Designing a nanobody against a RelE/StbE family toxin

The target is an addiction module toxin of the RelE/StbE family, from Thermodesulfobacteriota.

Target sequence: MIWRVEFDDRARKELRRLDRQAQANILRYLRDRICTPEDPRRFGDPLRKNMSGFWKYRTGPYRIICDIQECVVTVRIVRIGHRKNIYTT

Starting nanobody, numbered sequentially along the chain: QWQLVESGGGLVQAGGSLRLSCTASGFTFSDSAMGWYRQTAGNEREWVALILASGTAYYADSVKGRFTISRDNAKNTVYLQMNSLKPEDTAVYYCTATVSDFLGLTSYSYWGQGTPVTVSS

In silico complex, binder last:
């Protein structure tokens, strides 16, 4: 099964606010690393405490927080932001 | 406007070979991940093969060693070489593309119309 990527409305808005090169790099990262038959967790770190059950990817200065939904083979993107900003909201 | 057009399907005897082609337009082919799915009547679409923009290929276990996916970026075309065909390979084969849409802030999966393949015993 090939893993799919879906975006929450918040994550779409957060991606939109980045410059075009950042948007392109993030989307290429998700396509090339996550939309494969291999385990999407292999490039990520599990989050803890109040974010337990979520995963984080890193690409350049950006962070991508997701919910990995095994039963529907979907990585749902919930947050995208610069590493300096993603933890302030 | 995007388009995916499959060809190369048909009737073949078990043990035979077919080569499917899918020609793309309306998006940046060299940046896309291309793939093939198949569907039998009354069932969900089943993933068959994937080739990344980098050229890295992946296969479903049911087709490993028999099927080969390849791409020709100059022709905007992806191929599926199907060897040692079995009756259970009978399906409608769909070409797919996953493209990062940098203007629309999304990744889209596009689908062709499908090309039928029948493998007789």
């Amino acid at each position: 099964m090939i893993w799919r990527v879906e975006f929450d409305d918040r994550a779409r808005k957060e991606l939109r606010r980045l410059d075009r090169q950042a948007q392109a790099n993030i989307l290429r990262y998700l396509r090339d690393r996550i939309c494969t038959p291999e385990d999407p967790r292999r490039f990520g770190d599990p989050l803890r405490k109040n974010m337990s059950g979520f995963w984080k990817y890193r690409t350049g200065p950006y962070r991508i927080i997701c919910d990995i939904q095994e039963c529907v083979v979907t990585v749902r993107i919930v947050r995208i932001g610069h590493r300096k900003n993603i933890y302030t909201t | 406007q995007w388009q995916l057009v499959e060809s190369g399907g048909g009737l073949v005897q078990a043990g035979g070979s077919l080569r499917l082609s899918c020609t793309a337009s309306g998006f940046t082919f060299s940046d896309s991940a291309m793939g093939w799915y198949r569907q039998t009547a009354g069932n969900e679409r089943e993933w068959v093969a994937l080739i990344l923009a980098s050229g890295t290929a992946y296969y479903a276990d049911s087709v490993k060693g028999r099927f080969t996916i390849s791409r020709d970026n100059a022709k905007n075309t992806v191929y599926l070489q199907m060897n040692s065909l079995k009756p259970e390979d009978t399906a409608v084969y769909y070409c797919t593309a996953t493209v990062s849409d940098f203007l629309g802030l999304t990744s889209y999966s596009y689908w062709g119309q499908g090309t039928p393949v029948t493998v007789s015993s």

The structures and binding effects described here may be plausible, but all are computed predictions rather than measurements.

1. Is the binder with Tyr58 to Phe, in its CDR2 loop, predicted to bind worse than the starting design? No, they are comparable. Phe58 rests against the target's Thr36, Pro37 and Glu38, but the starting design cannot be placed reliably on the target, so there are no earlier contacts to compare. The start remains the current lead.

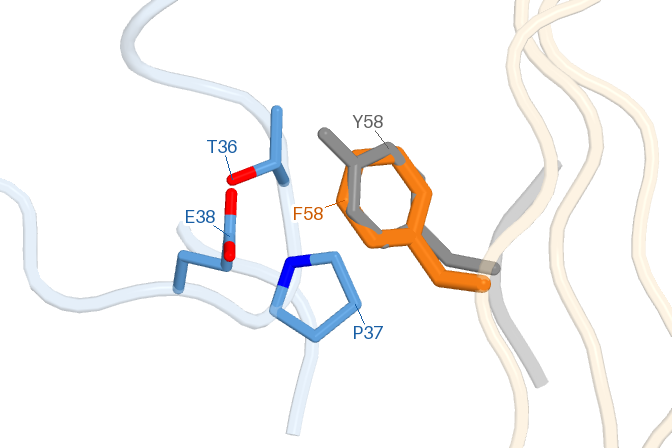
Tyr58 to Phe, with the old side chain in gray, the new one in orange, and target residues Thr36, Pro37 and Glu38 in blue. Here and below, any dashes link polar atoms that lie close in one sampled model; only those that persist from model to model count as bonds in the text.

2. Does Ala33 to Asp, in the binder's CDR1, tend to improve or spoil predicted binding? It tends to spoil it. A small nonpolar side chain gives way to a charged one, but neither version has a dependable position on the target, so contacts cannot explain the loss. Ala33 stays.

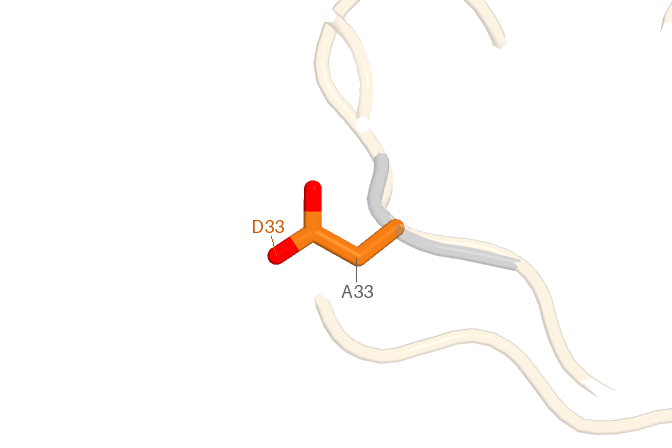
Ala33 to Asp, with the old binder laid onto the new pose and no target residue near enough to draw.

3. What is the verdict on Thr106 to Gly in the binder's CDR3: tighter, looser or the same? Tighter, by prediction, and this becomes the current lead. The binder now takes up a credible pose, although Gly106 only grazes the target's Phe7 and Leu27. So little contact suggests an indirect benefit: glycine may let the loop bend more freely, or remove a branched side chain that was in the way.

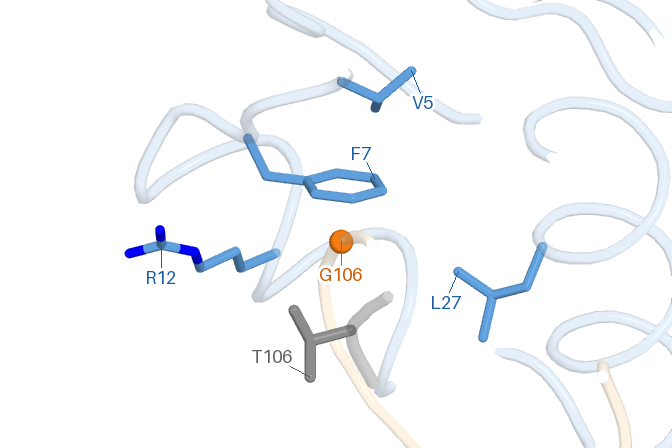
Thr106 to Gly, with target residues Val5, Phe7, Arg12 and Leu27.

4. Does Phe102 to Tyr, also in CDR3, reduce modelled binding? No, binding holds. Phe102 has no lasting contact in the current lead, and Tyr102 merely brushes the target's Leu27, while the binder's Leu103 gains packing against target Arg16. The added hydroxyl brings no evident advantage, so Phe102 is kept.

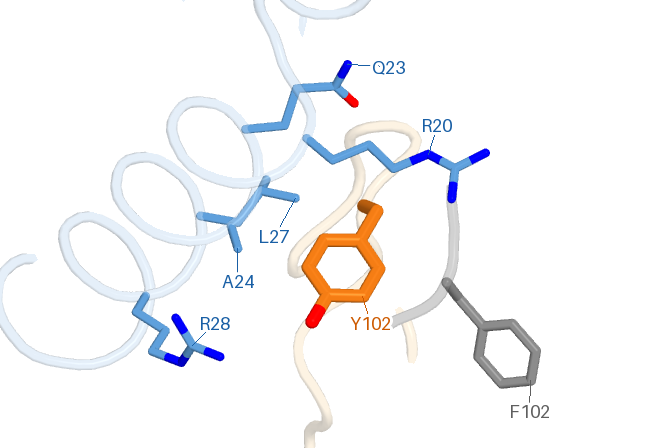
Phe102 to Tyr, with the old binder laid onto the new pose near target residues Gln23, Ala24, Leu27 and Arg28.

5. Is Asp31 to Ala, in CDR1, likely to make the binder stickier? No, it is predicted to be less sticky than the current lead. Asp31 forms a salt bridge with the target's Arg28 and a backbone hydrogen bond to its Arg31. Alanine keeps the backbone bond but cannot pair with a positive charge. The lost salt bridge is the likely cost, and Asp31 stays.

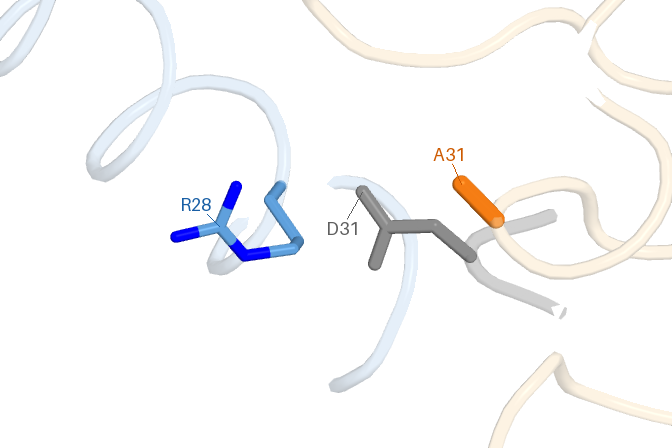
Asp31 to Ala, with target residue Arg28.

6. Would Ser100 to Ile, in CDR3, strengthen the binder's grip? Yes, the computed grip is stronger, and the replacement joins the current lead. Serine only skims the target's Ala24, Arg28 and Arg31, whereas isoleucine packs against Val5 and Phe7 on a target strand and Leu27, Leu30 and Arg31 on a helix. The pose shifts, bringing binder Phe102 against target Leu27 and letting binder Ser107 hydrogen-bond to the backbone of target Val5. A branched hydrocarbon seems to suit this largely nonpolar patch better than a small polar group.

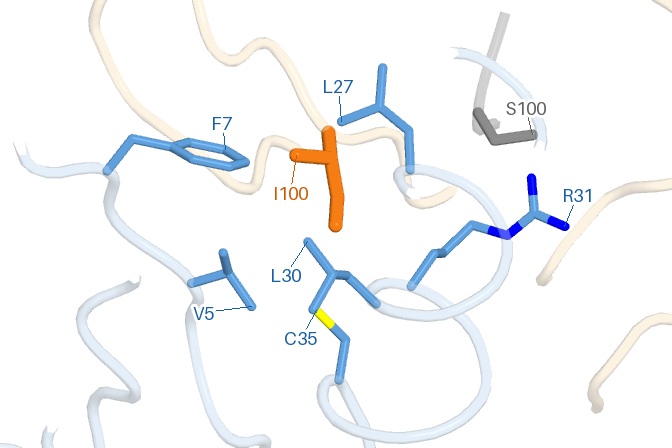
Ser100 to Ile, with the old binder laid onto the new pose near target residues Val5, Phe7, Leu27, Leu30 and Arg31.

7. Is Ala33 to Asp, tried in this new setting, worse at binding than the current lead? Yes, it is predicted to be far worse. Both side chains lie against the target's Arg31, and aspartate even adds a salt bridge to it, but it also sits near the negative charge of target Asp32. Binder Ile100 trades target Phe7 and Leu30 for Arg28, and binder Ser107 loses its backbone-to-backbone bond with target Val5. Repulsion and disturbed packing probably outweigh the new bridge, so Ala33 remains.

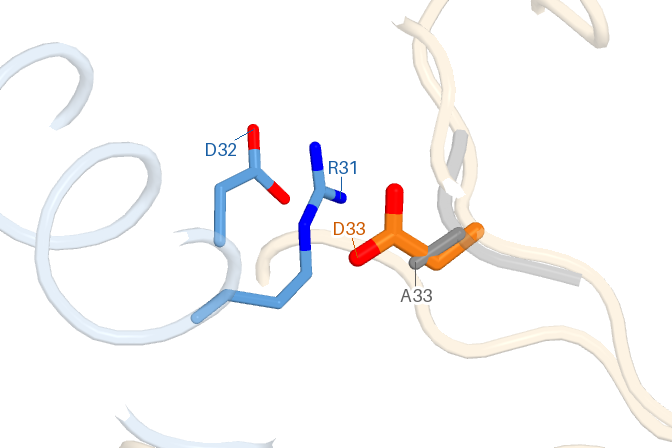
Ala33 to Asp, with target residues Arg31 and Asp32.

8. Does Tyr58 to Asn in the binder tend to improve or spoil binding? It is predicted to spoil it badly. In the current lead, Tyr58 lies along the target loop of Thr36, Pro37 and Glu38 and hydrogen-bonds to Glu38. With asparagine, the binder no longer has a trustworthy pose. This lead appears to depend on loop contacts that a short polar side chain cannot supply, and it keeps Tyr58.

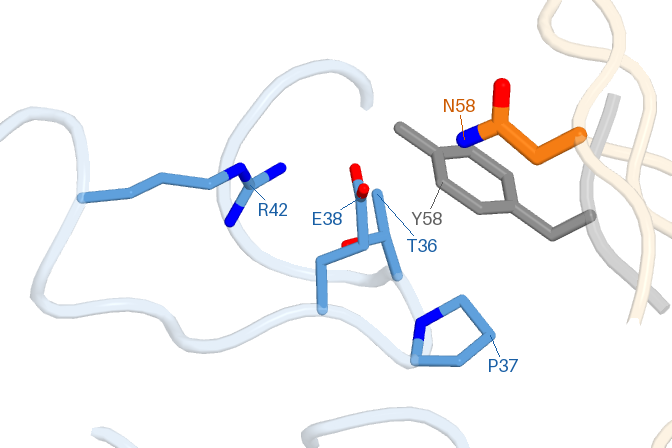
Tyr58 to Asn, with target residues Thr36, Pro37, Glu38 and Arg42.

9. Is Ile100 to Tyr likely to make the binder stickier? No, it is expected to be less sticky. Tyrosine still meets the target's Leu27 and Arg31 but gives up Val5, Phe7 and Leu30, and new packing of binder Leu52 on target Asp32 does not compensate. The long, flat ring probably fits the patch less well than compact isoleucine, which is retained.

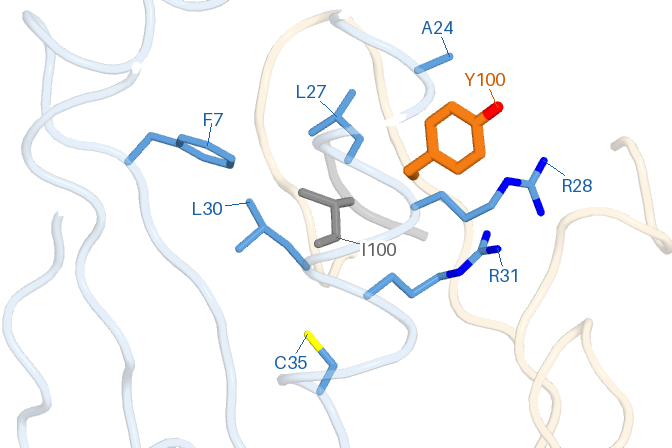
Ile100 to Tyr, with target residues including Phe7, Leu27, Leu30 and Arg31.

10. Would Tyr58 to Leu strengthen the binder's hold? No, the modelled hold is much weaker. Leucine reaches the target's Thr36 but loses the packing on Pro37 and Glu38, along with the hydrogen bond. The binder's framework Tyr37 gains packing and a hydrogen bond at target Ile2, without rescuing the result. Nonpolar character alone seems unable to stand in for tyrosine in the current lead, which is unchanged.

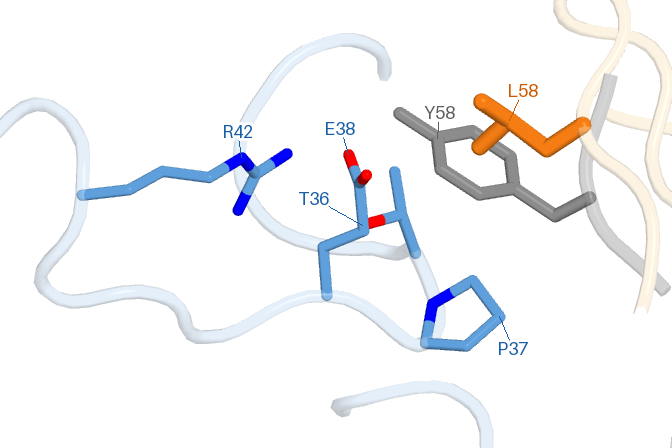
Tyr58 to Leu, with target residues Thr36, Pro37, Glu38 and Arg42.

11. Is the binder with Asp31 to Trp worse than the current lead? Yes, its predicted binding is far worse. Here Asp31 packs against the target's Arg28 and forms salt bridges with both Arg28 and Arg31, despite lying near target Asp32. Tryptophan offers only a backbone hydrogen bond to that Arg31, while binder Leu50 picks up target Pro37. As with alanine, losing the charge is the likely problem, perhaps compounded by bulk. Asp31 stays.

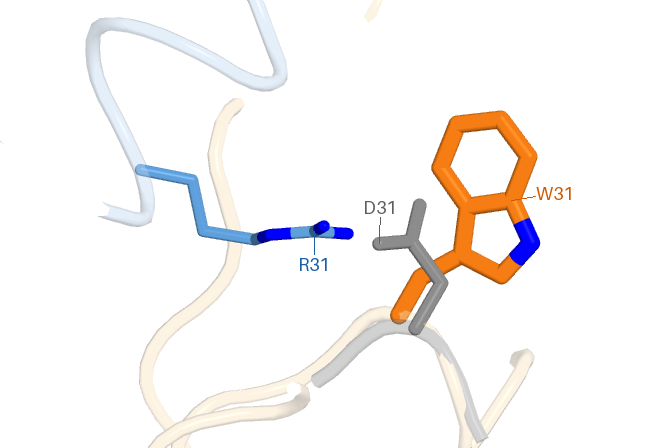
Asp31 to Trp, with the old binder laid onto the new pose beside target residue Arg31.

12. Would Ser107 to Ile, in CDR3, strengthen the binder's grip? Yes, the predicted gain is large, and this becomes the current lead. Serine touches the target's Val5 and hydrogen-bonds to its backbone; isoleucine gives up those bonds and packs against target Val5, Leu27, Leu30 and Arg31. As the pose shifts, binder Tyr37 settles on target Met1 and Ile2 and bonds to the Ile2 backbone. Binder Tyr58 loses its hydrogen bond to target Glu38, and binder Ile100 leaves target Phe7 and Leu30. The new nonpolar burial and framework contacts apparently more than repay these losses.

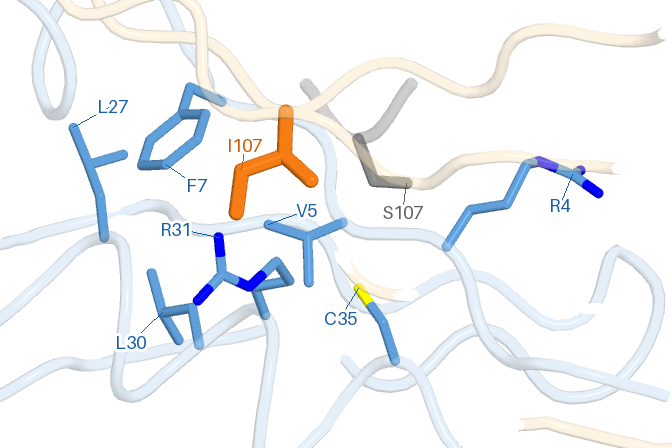
Ser107 to Ile, with target residues including Val5, Leu27, Leu30 and Arg31.

13. Is the binder with Leu105 to Glu, in CDR3, worse than the current lead? Yes, its computed binding is worse. Leucine packs against the target's Leu15, Arg16 and Gln23. Glutamate keeps the backbone hydrogen bond to target Arg12 but exchanges that packing for a salt bridge with Arg16. Binder Tyr37 also lets go of target Met1 and Ile2, although binder Asp31 gains packing on target Arg28 and binder Tyr58 regains its bond to target Glu38. The lost packing seems worth more than the charge pair, so Leu105 is kept.

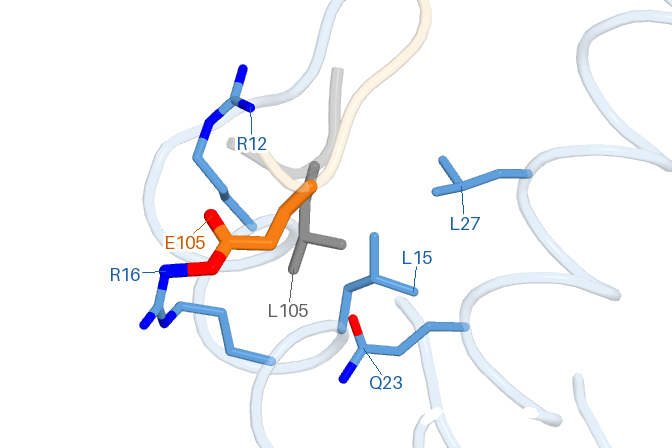
Leu105 to Glu, with target residues Arg12, Leu15, Arg16, Gln23 and Leu27.

14. Does Tyr58 to Phe improve or spoil predicted binding when made in the current lead? It seems to do neither. Both rings cover the target's Thr36, Pro37 and Glu38. The tyrosine makes no hydrogen bond to the target in this lead, which may be why its hydroxyl is dispensable. With nothing gained, Tyr58 stays.

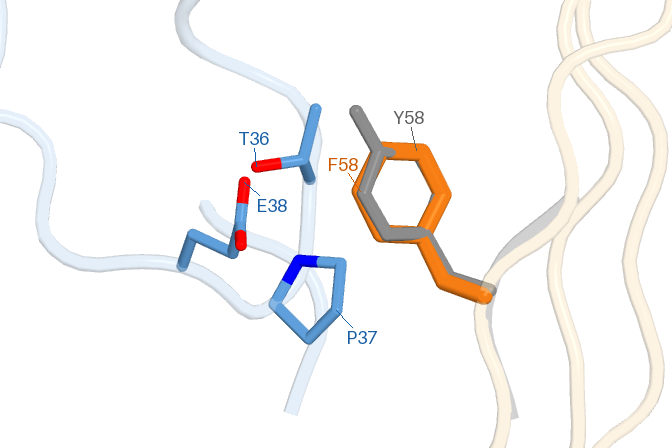
Tyr58 to Phe, with target residues Thr36, Pro37 and Glu38.

15. Is binding tighter, looser or the same with Thr98 to Val in the binder's CDR3? About the same, as modelled. The two side chains have nearly the same shape, and each sits against the target's Arg31 and Cys35. This suggests that shape counts for more than the hydroxyl here. The current lead keeps Thr98.

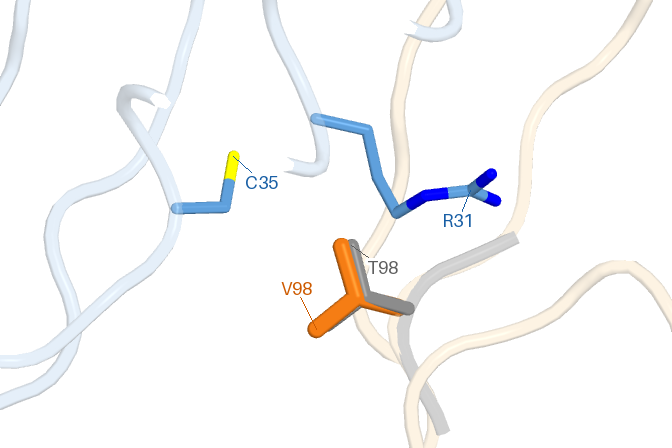
Thr98 to Val, with target residues Arg31 and Cys35.

16. Does Gly104 to Glu, in the same binder loop, reduce binding? No, it is predicted to hold. Either residue hydrogen-bonds through its backbone to the target's Arg12, and the glutamate side chain adds no steady contact. A backbone interaction can survive a change of side chain, which probably explains the tolerance. Gly104 remains.

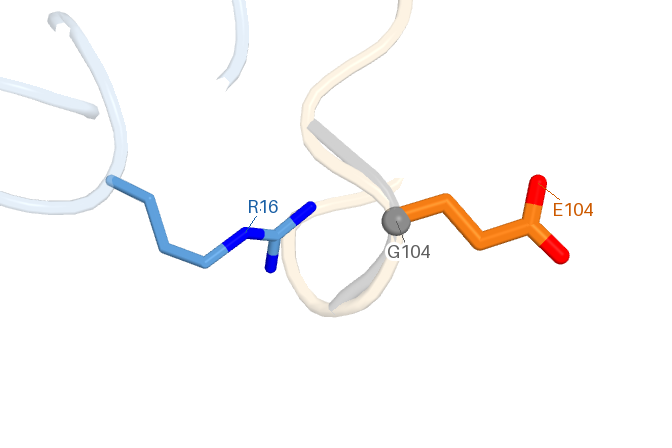
Gly104 to Glu, with target residue Arg16.

17. Is Tyr58 to His likely to make the binder stickier? No, predicted binding is about unchanged, and the replacement is not carried forward. Where tyrosine covers the target's Thr36, Pro37 and Glu38, histidine makes only glancing contact with Glu38. That this costs so little suggests the current lead draws most of its support from elsewhere.

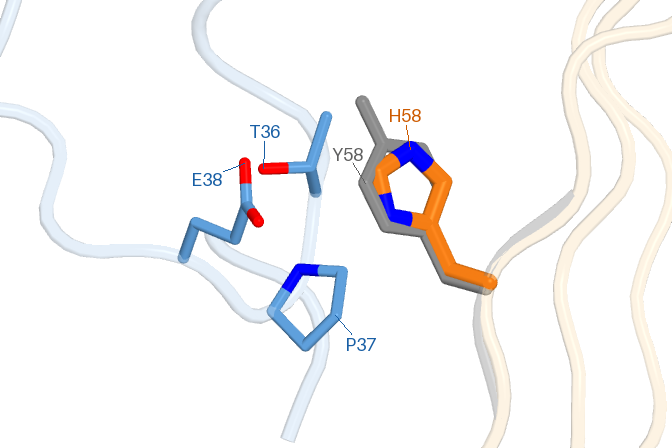
Tyr58 to His, with target residues Thr36, Pro37 and Glu38.

18. Would Tyr58 to Ile strengthen the binder's grip? No, computed binding stays roughly where it was, and Tyr58 is kept. Isoleucine loses the packing on the target's Thr36, Pro37 and Glu38 and finds no lasting contact instead. Asparagine and leucine are very costly in steps 8 and 10, but those binders lack Ile107, whose arrival may have eased the reliance on position 58. This remains an inference, since neither is tried again alongside Ile107.

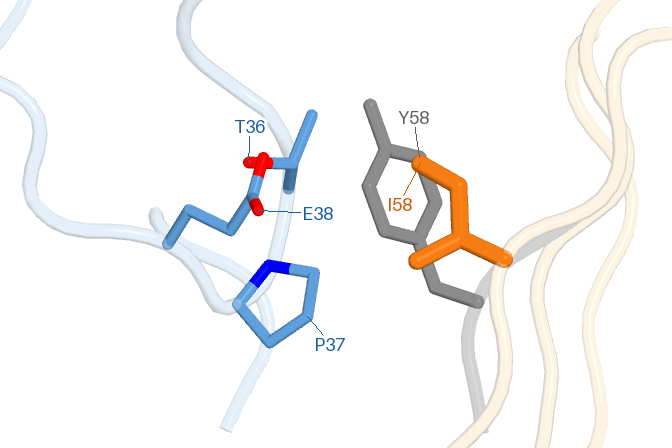
Tyr58 to Ile, with target residues Thr36, Pro37 and Glu38.

The best design overall is the lead from step 12, which combines Thr106 to Gly, Ser100 to Ile and Ser107 to Ile. It is predicted to bind far better than the start, and its interface is modelled with confidence.

Final sequence: QWQLVESGGGLVQAGGSLRLSCTASGFTFSDSAMGWYRQTAGNEREWVALILASGTAYYADSVKGRFTISRDNAKNTVYLQMNSLKPEDTAVYYCTATVIDFLGLGIYSYWGQGTPVTVSS

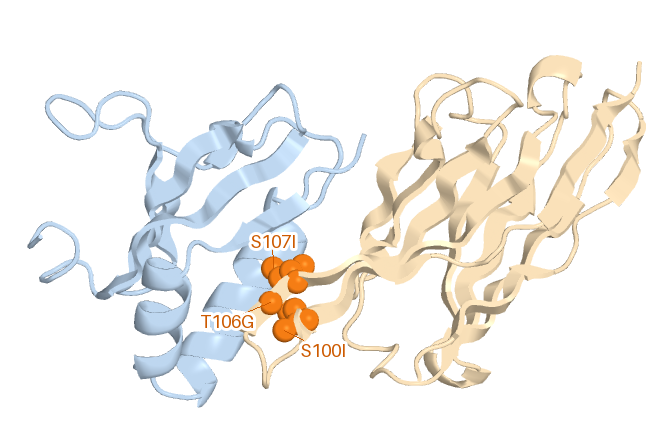
The whole final complex, with the target in pale blue, the binder in pale orange and the side chains that differ from the start as orange spheres.

Against this target, the predictions chiefly favor nonpolar packing from CDR3. Isoleucines at binder positions 100 and 107 together cover the target's Val5, Leu27, Arg28, Leu30 and Arg31, and binder Leu105 covers target Leu15, Arg16 and Gln23. Glycine is preferred to threonine at 106. The backbone of binder residues 103 to 105 bonds to target Arg12 and Arg16, while positions 98, 102 and 104 accept the replacements tried.

Outside CDR3, they favor aspartate at binder position 31, paired with target Arg28 and Arg31, and small, uncharged alanine at 33. The binder's Tyr37, Trp47 and Leu50, none of them varied, together meet target Met1, Ile2, Thr36 and Pro37. Tyrosine or phenylalanine is the safest choice at binder position 58, although histidine and isoleucine are tolerated in the final setting.

In the binder, the predictions argue against removing the charge at 31, putting an acidic residue at 33 or 105, placing a bulky tyrosine at 100, or giving up the ring at 58 without Ile107 in place. The target's arginines invite salt bridges, but a new one appears to be a poor trade when it sacrifices packing or brings like charges together.